The target is a bacteriohemerythrin from Telmatospirillum sp., a member of a family of helical, oxygen-binding iron proteins. The site addressed by the antibody Fv lies mostly on helices and mixes small and hydrophobic side chains with charged ones.

Target sequence: MVTRPLMSWSPDMTVGVAMLDEEHQTLIRLINVLDAIADNGNRVSIETALSELATFAVKHFHDEESFMTRIRYSRLAEHQEQHDEFTTKVQSFLRRLAVEDHSRLVREILQYLEVWWTDHILESDKSFAIEANIA

Starting Fv: VH: QVQLQESGPGLVKPSQTLSLTCTVSGYSIADFSVWNWIRQHPGKGLEWIGYILSNVFTGYNPSLKSRVTISRDTSKNQFSLKLSSVTAADTAVYYCARSYRGESYWGQGTLVTVSS VL: DVVMTQSPLSLPVTLGQPASISCRSSQSLLDSDGKSYLEWFQQRPGQSPRLLIYGVSNRASGVPDRFSGSGSGTDFTLKISRVEAEDVGVYYCYQIWVDTDTFGQGTKLEIK

A model of the two together, with the target as the first chain:
Amino acid sequence: MVTRPLMSWSPDMTVGVAMLDEEHQTLIRLINVLDAIADNGNRVSIETALSELATFAVKHFHDEESFMTRIRYSRLAEHQEQHDEFTTKVQSFLRRLAVEDHSRLVREILQYLEVWWTDHILESDKSFAIEANIA
Amino acid sequence: QVQLQESGPGLVKPSQTLSLTCTVSGYSIADFSVWNWIRQHPGKGLEWIGYILSNVFTGYNPSLKSRVTISRDTSKNQFSLKLSSVTAADTAVYYCARSYRGESYWGQGTLVTVSS
Amino acid sequence: DVVMTQSPLSLPVTLGQPASISCRSSQSLLDSDGKSYLEWFQQRPGQSPRLLIYGVSNRASGVPDRFSGSGSGTDFTLKISRVEAEDVGVYYCYQIWVDTDTFGQGTKLEIK
Repeated sequence: MVTRPLMSWSPDMTVGVAMLDEEHQTLIRLINVLDAIADNGNRVSIETALSELATFAVKHFHDEESFMTRIRYSRLAEHQEQHDEFTTKVQSFLRRLAVEDHSRLVREILQYLEVWWTDHILESDKSFAIEANIA
Repeated sequence: QVQLQESGPGLVKPSQTLSLTCTVSGYSIADFSVWNWIRQHPGKGLEWIGYILSNVFTGYNPSLKSRVTISRDTSKNQFSLKLSSVTAADTAVYYCARSYRGESYWGQGTLVTVSS
Repeated sequence: DVVMTQSPLSLPVTLGQPASISCRSSQSLLDSDGKSYLEWFQQRPGQSPRLLIYGVSNRASGVPDRFSGSGSGTDFTLKISRVEAEDVGVYYCYQIWVDTDTFGQGTKLEIK
């Protein structure tokens, strides 16, 4: 049984918008659910966990882009490209789950999710918080 | 057992939106799968139109992408195709299909004629 | 855009003899793990298509063992070891590599 989560929320991930900070914590929790079932989960459980994470991520991106639009964030288009990159990648993973064996693929997915979300929160999301004078 | 059935108007006027629904039985559309629309022009081969994986992920044939929307209605266990701005070139038999790993279930197909 | 080209487009075969259909893609269908995502479908006259082969070489449920698939990358082959009367129809290759799924133009198999 895994005793340490793949990702942990830390104060340096805070962007200062309560809704977005709560959503980031939810995303981390969803990633950790997928990690917890990676070795022993059946294909249906893994597909469900990734689909739920993907659906929530798209909602989160909409909420984040709405905030950035309201503050007239100067690099909104660049930030949206990162969201599109993630969405495209996860769509590809879901297509591959429909045809590949899940046991090897889920580890590739988790490595991508951990790196992408850590970098995105700490670099890109902090950037709009700094411009808005709340970080 | 999984069954798919296409429904919608058999005749559509040019410039209108073609709208078809696939009703699924024997399987929940809320469960993960690849839900496809495919068409076949008279006397011709198969042309993939697009798929939906979840209510937010779709993939579309690049030649049709600007005119196609695929959506799901889980409360009715259905998924749908809308193709806008149709012309006579869109006359075809339209199929819905479920694909998952070594499984593929197709509807019977429905002819849609685009004519004045 | 991936273009799938089948050869031949028309295939008359003597009953009981082997048949072979080629499919070539304009781009490699290999993923990062060296796997290809190619399927074969059969459409009998007046019927909806039926999956024969998925993942290049795996027979779908209920498909007779006289059907086999092979290939990798850009070149794929469907073989029928002994053609039967029920095999008449059109055969399509189909690639599902990314979100740009593409059918070949079809090969019409007939008994001569």

Structures and binding effects alike are computed rather than measured, and the predictions may be mistaken. Numbering is sequential along each chain, not by an antibody scheme. Binder residues are marked VH or VL, and all others belong to the target. Each variant is made from and compared with the reference, the best design up to that point.

## Variant 1: VH 100 and VL 101

Replacing Y with F at VH position 100 and D with S at VL position 101 is predicted to impair binding severely. In the reference, VH Y100 in CDR-H3 hydrogen-bonds to R43 and E47, while VL D101 in CDR-L3 forms a salt bridge with R95. The variant cannot be placed reliably on the target, and loss of either the hydroxyl or the charge could be responsible.

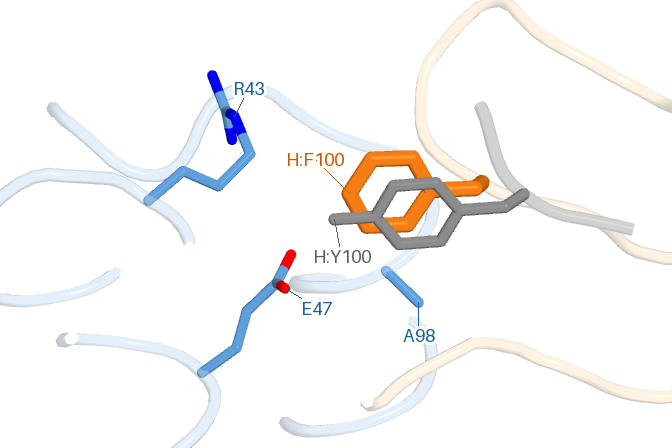
Y to F at VH position 100 beside target R43, E47 and A98, with the old side chain gray, the new one orange and target residues blue. Dashes in these pictures mark polar contacts in a single prediction; some don't hold up in repeat predictions, and the text doesn't count them.

## Variant 2: VH 57 and 58

With F to W at VH position 57 and T to R at VH position 58, computed binding goes down sharply. VH F57 in CDR-H2 lies against a largely nonpolar patch formed by A54, V58, T87, V90, Q91 and L94, and VH T58 makes a backbone hydrogen bond with Q91. No dependable binding mode emerges, perhaps because one or both larger side chains crowd this area.

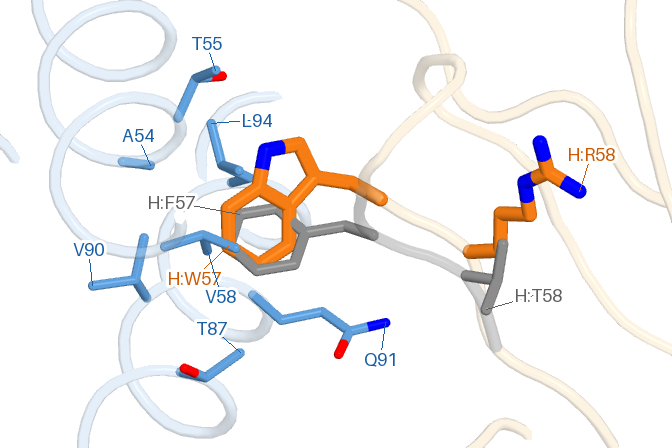
F to W at VH position 57 and T to R at VH position 58, with target A54, V58, V90, Q91 and L94.

## Variant 3: VH 57 and 100

The variant with F to I at VH position 57 and Y to K at VH position 100 is a much poorer predicted binder. Its placement is uncertain, so the reasons are inferred. Isoleucine lacks the broad ring that covers the patch around V90 and L94, and lysine, though suited to E47, may be repelled by R43.

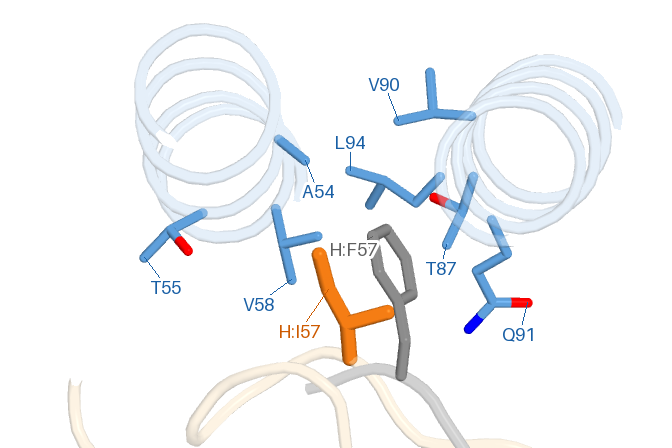
F to I at VH position 57, with target A54, V58, V90, Q91 and L94.

## Variant 4: VH 53 and VL 33

Together, L to I at VH position 53 and D to N at VL position 33 are predicted to improve binding. In CDR-H2, VH I53 keeps the leucine's contact with L94 but not with R95, and VH F32 now reaches L97. In CDR-L1, VL N33 gives up the aspartate's salt bridge and only grazes R104. Better hydrophobic seating may outweigh that loss, although the contacts do not clearly explain the gain. Both replacements enter the reference.

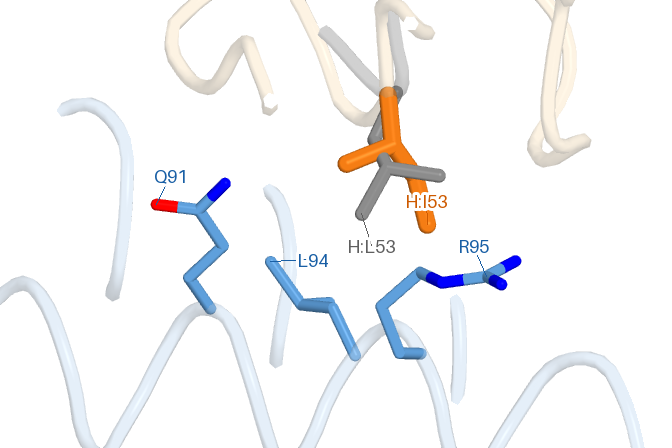
L to I at VH position 53, with target Q91, L94 and R95.

## Variant 5: VH 51 and VL 33

Y to Q at VH position 51, paired with N to Q at VL position 33, is predicted to weaken binding greatly. VH Y51 in CDR-H2 hydrogen-bonds to Q91 and rests against R95, whereas VL N33 is peripheral. The model finds no convincing complex. Loss of the tyrosine ring is the likelier cause, though it is not tested alone.

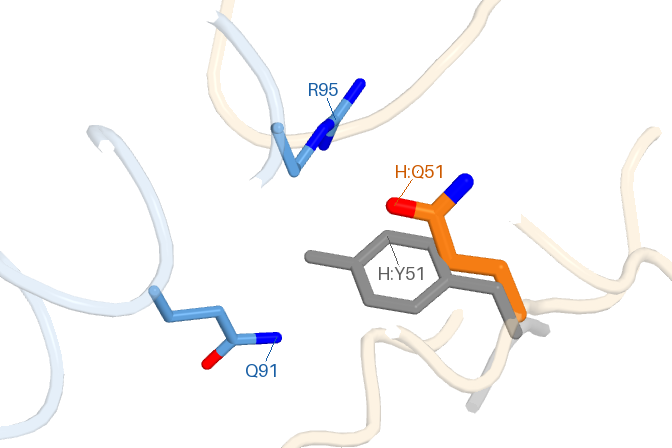
Y to Q at VH position 51, with target Q91 and R95.

## Variant 6: VH 53 and VL 97

Carrying I to L at VH position 53 and W to R at VL position 97, this variant is predicted to bind more weakly. The restored leucine regains contact with R95. In CDR-L3, VL W97 lies against R96, but the arginine replacing it finds no lasting partner. Positive charge may be unwelcome near R95 and R96, or isoleucine may simply fit better at VH 53.

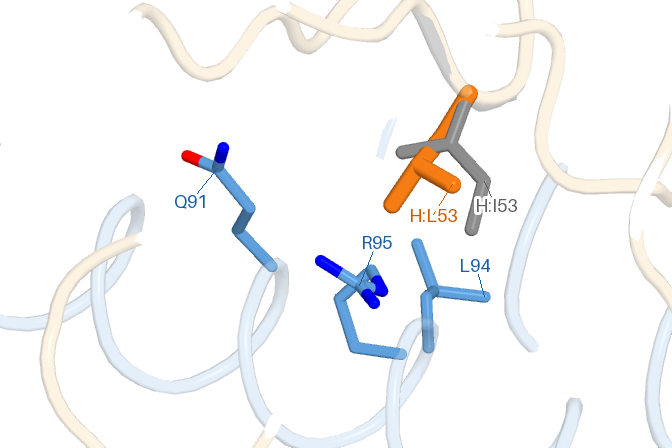
I to L at VH position 53, with target Q91, L94 and R95.

## Variant 7: VH 101 and VL 97

When R changes to L at VH position 101 and W to G at VL position 97, computed binding goes up. VH R101 in CDR-H3 places a positive charge near R43. Leucine removes that likely repulsion, keeps the backbone hydrogen bond with A98, and fits against R43, A98, V99 and E100.

VL G97 loses the contact with R96, and VL I96 leaves V99, but VL V98 meets S92 and VL K35 forms a salt bridge with E100. Either replacement may contribute, and both are carried forward.

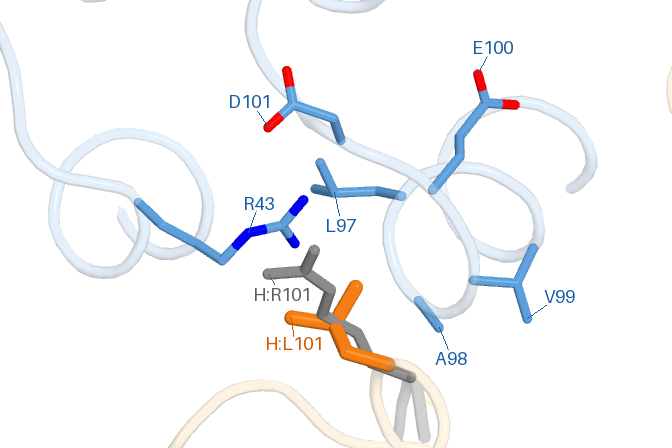
R to L at VH position 101, with target R43, A98, V99 and E100.

## Variant 8: VH 54 and 57

S to Y at VH position 54 and F to L at VH position 57 are predicted to impair binding substantially. VH Y54 in CDR-H2 makes firmer contact with S51 than serine does, but VH L57 no longer reaches T87 or V90. The hydrogen bond from VH Y51 to Q91 also disappears. Poorer coverage of the patch, or displacement by the bulky tyrosine, could account for this.

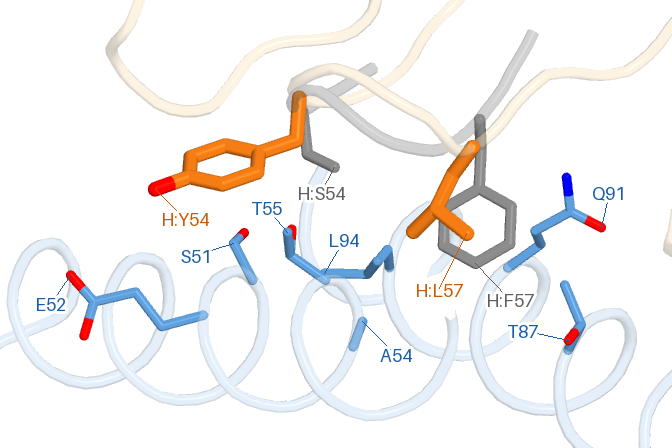
S to Y at VH position 54 and F to L at VH position 57, with target S51, A54, T87, Q91 and L94.

## Variant 9: VH 54

The single replacement S to I at VH position 54 yields a better predicted binder. Serine only skims S51 and L94, whereas isoleucine settles against both, plausibly extending the hydrophobic contact around L94. VL N33 also gains a hydrogen bond to E108. The gain belongs to this replacement, and the variant becomes the reference.

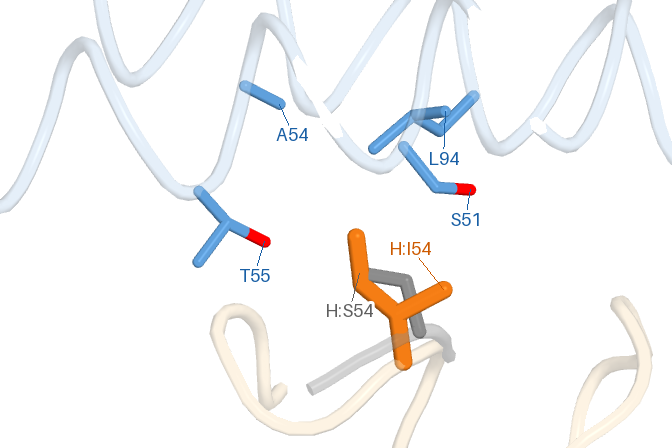
S to I at VH position 54, with target S51, A54, T55 and L94.

## Variant 10: VH 54 and 57

I to N at VH position 54 with F to Y at VH position 57 leaves computed binding about the same. VH N54 loses the close fit against S51 and L94. VH Y57 drops T87 but keeps its ring against A54, V90, Q91 and L94, and adds a hydrogen bond to the A54 backbone. The effects may cancel, and the reference stays.

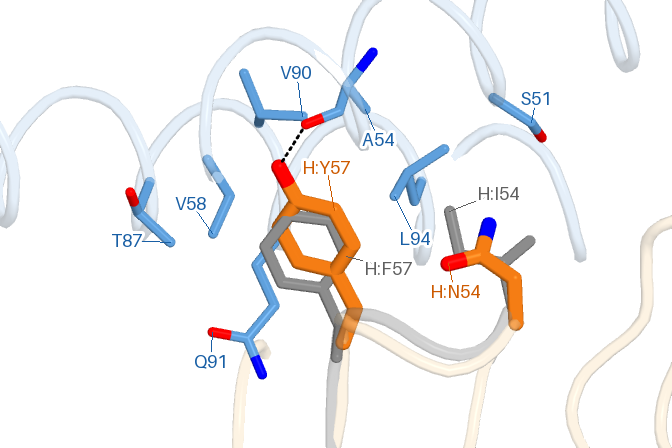
I to N at VH position 54 and F to Y at VH position 57, with target S51, A54, V90, Q91 and L94.

## Variant 11: VH 101 and VL 97

Introducing L to Y at VH position 101 and G to Y at VL position 97 is predicted to weaken binding. VH Y101 keeps the backbone bond with A98 and reaches target D101, but no longer nestles against A98. VL G97 makes a backbone hydrogen bond with R95 in the current reference, which tyrosine loses, and VL V98 leaves Q91 and S92. Either ring may be too bulky for its loop to sit closely.

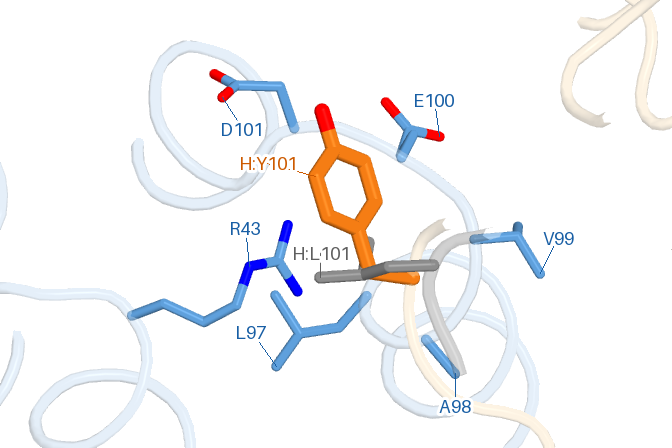
L to Y at VH position 101, with target R43, A98, V99, E100 and D101.

## Variant 12: VH 54 and 55

With I to V at VH position 54 and N to G at VH position 55, the Fv is predicted to bind more tightly. Valine preserves the contacts with S51 and L94, while neither residue at VH 55 engages the target consistently. VH F57 gains contact with V58, although VL N33 loses its bond to E108. A smaller side chain or a more flexible backbone may help CDR-H2 settle. Both replacements are kept.

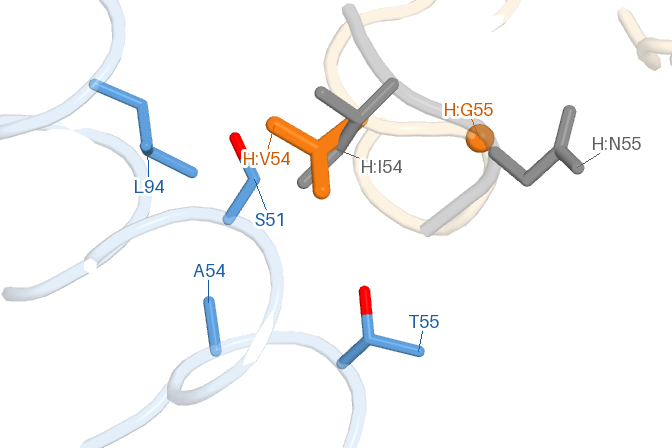
I to V at VH position 54 and N to G at VH position 55, with target S51, A54, T55 and L94.

## Variant 13: VH 32 and VL 33

After F to G at VH position 32 and N to S at VL position 33, computed binding goes down steeply. VH F32 in CDR-H1 covers E47, L94, L97 and A98, while VL N33 is only marginally involved. The variant has no trustworthy docked arrangement, probably because glycine leaves that surface bare.

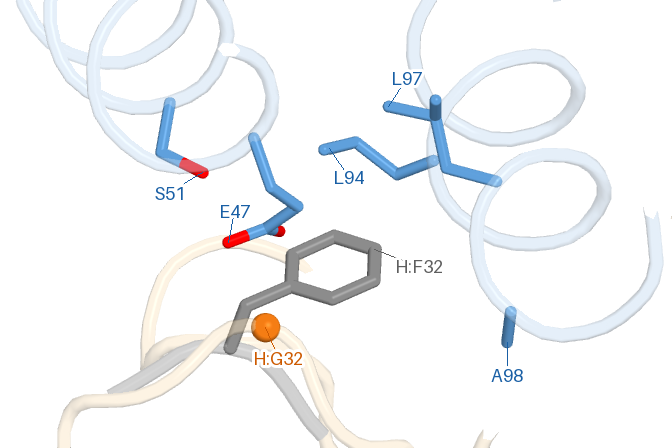
F to G at VH position 32, with target E47, L94, L97 and A98.

## Variant 14: VH 57 and VL 96

F to N at VH position 57 and I to Y at VL position 96 make a far poorer predicted binder. In the reference, VH F57 covers the patch around V90 and VL I96 touches V99. The new complex is too uncertain to interpret, but small, polar asparagine seems ill suited to the patch, and tyrosine may crowd V99.

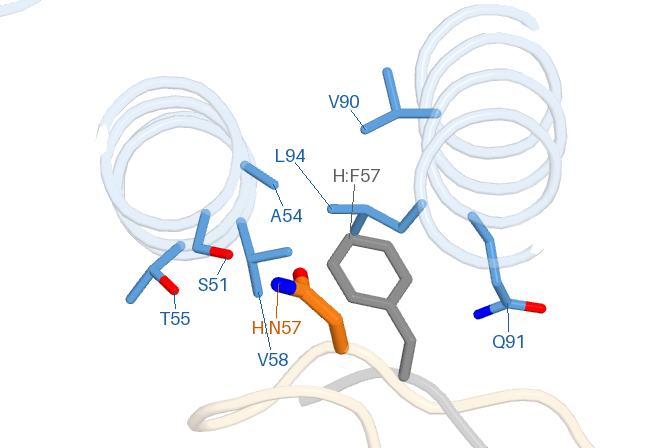
F to N at VH position 57, with target A54, V58, V90, Q91 and L94.

## Variant 15: VH 34 and VL 100

The pair V to E at VH position 34 and T to S at VL position 100 is predicted to impair binding. VH V34 in CDR-H1 lightly brushes R95 and A98, and glutamate forms a salt bridge with R95. Neither residue at VL 100 holds a contact. Meanwhile VH L101 loosens from A98 and VL V98 from S92. The new bridge may not repay the cost of burying a charge, especially as VL D101 already pairs with R95.

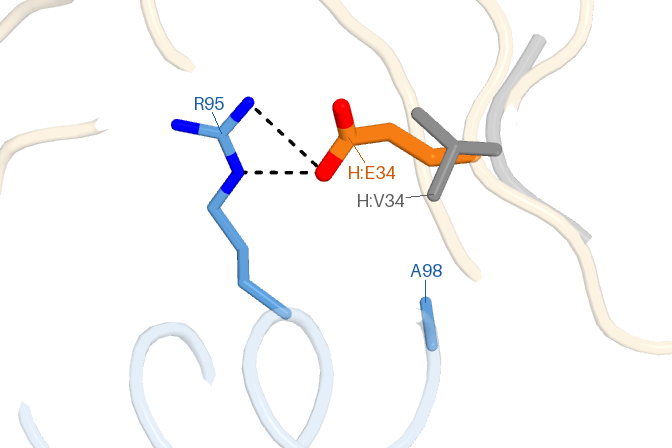
V to E at VH position 34, with target R95 and A98.

## Variant 16: VH 34 and 57

The variant with V to S at VH position 34 and F to H at VH position 57 is predicted to bind much more weakly. No reliable orientation is found. VH V34 makes only light contact in the reference, so suspicion falls on histidine, whose smaller, more polar ring may cover the patch around V90 and L94 poorly.

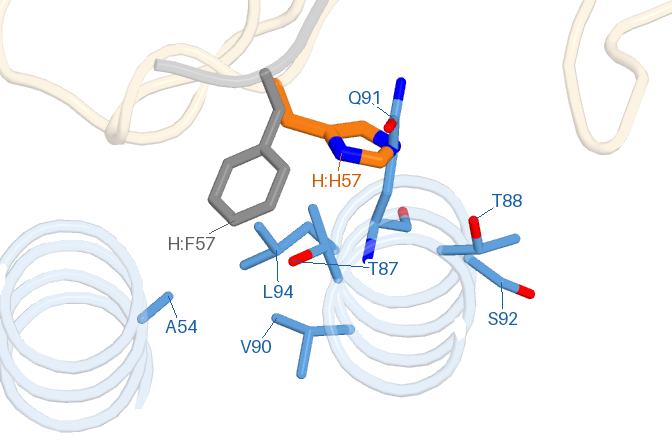
F to H at VH position 57, laid onto the earlier design's pose, with target A54, T87, V90, Q91 and L94.

## The resulting design

Variant 12 is the best overall and a far better predicted binder than the starting Fv, with a confidently modelled interface. It carries VH I53, V54, G55 and L101, and VL N33 and G97.

Final Fv: VH: QVQLQESGPGLVKPSQTLSLTCTVSGYSIADFSVWNWIRQHPGKGLEWIGYIIVGVFTGYNPSLKSRVTISRDTSKNQFSLKLSSVTAADTAVYYCARSYLGESYWGQGTLVTVSS VL: DVVMTQSPLSLPVTLGQPASISCRSSQSLLDSNGKSYLEWFQQRPGQSPRLLIYGVSNRASGVPDRFSGSGSGTDFTLKISRVEAEDVGVYYCYQIGVDTDTFGQGTKLEIK

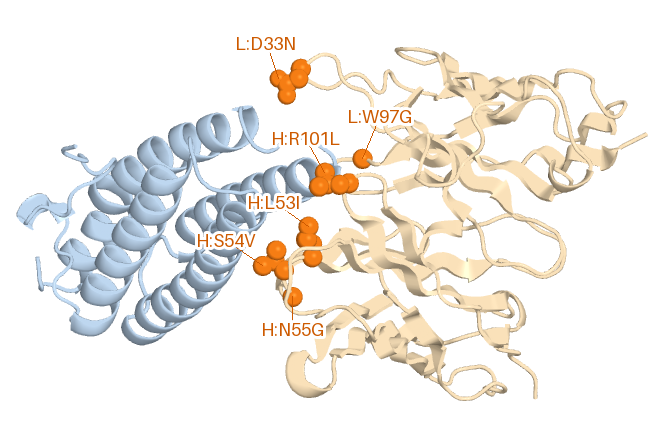
The whole final complex, with the target pale blue, the binder pale orange and side chains that differ from the start as orange spheres.

## What the target wants

The predictions favor a hydrophobic center around target L94. VH F32 and F57 supply aromatic rings, with tyrosine apparently tolerated at VH 57, and compact branched side chains fill in at VH 53 and 54, next to glycine at VH 55. Leucine at VH 101 together with glycine at VL 97 is favored along the stretch from R95 to E100.

Around this center, the favored designs keep specific polar partners: VH Y51 and the VH T58 backbone for Q91, VH Y100 for R43 and E47, VL D101 for R95, and VL Y37 for E100.

The predictions argue against stripping the rings from VH 32, 51 or 57, placing tryptophan or histidine at VH 57, putting positive charge near R43 or R96, and adding an acid at VH 34 just to gain a salt bridge. Only the gain from isoleucine at VH 54 is tested alone, so the other preferences remain inferences from paired replacements.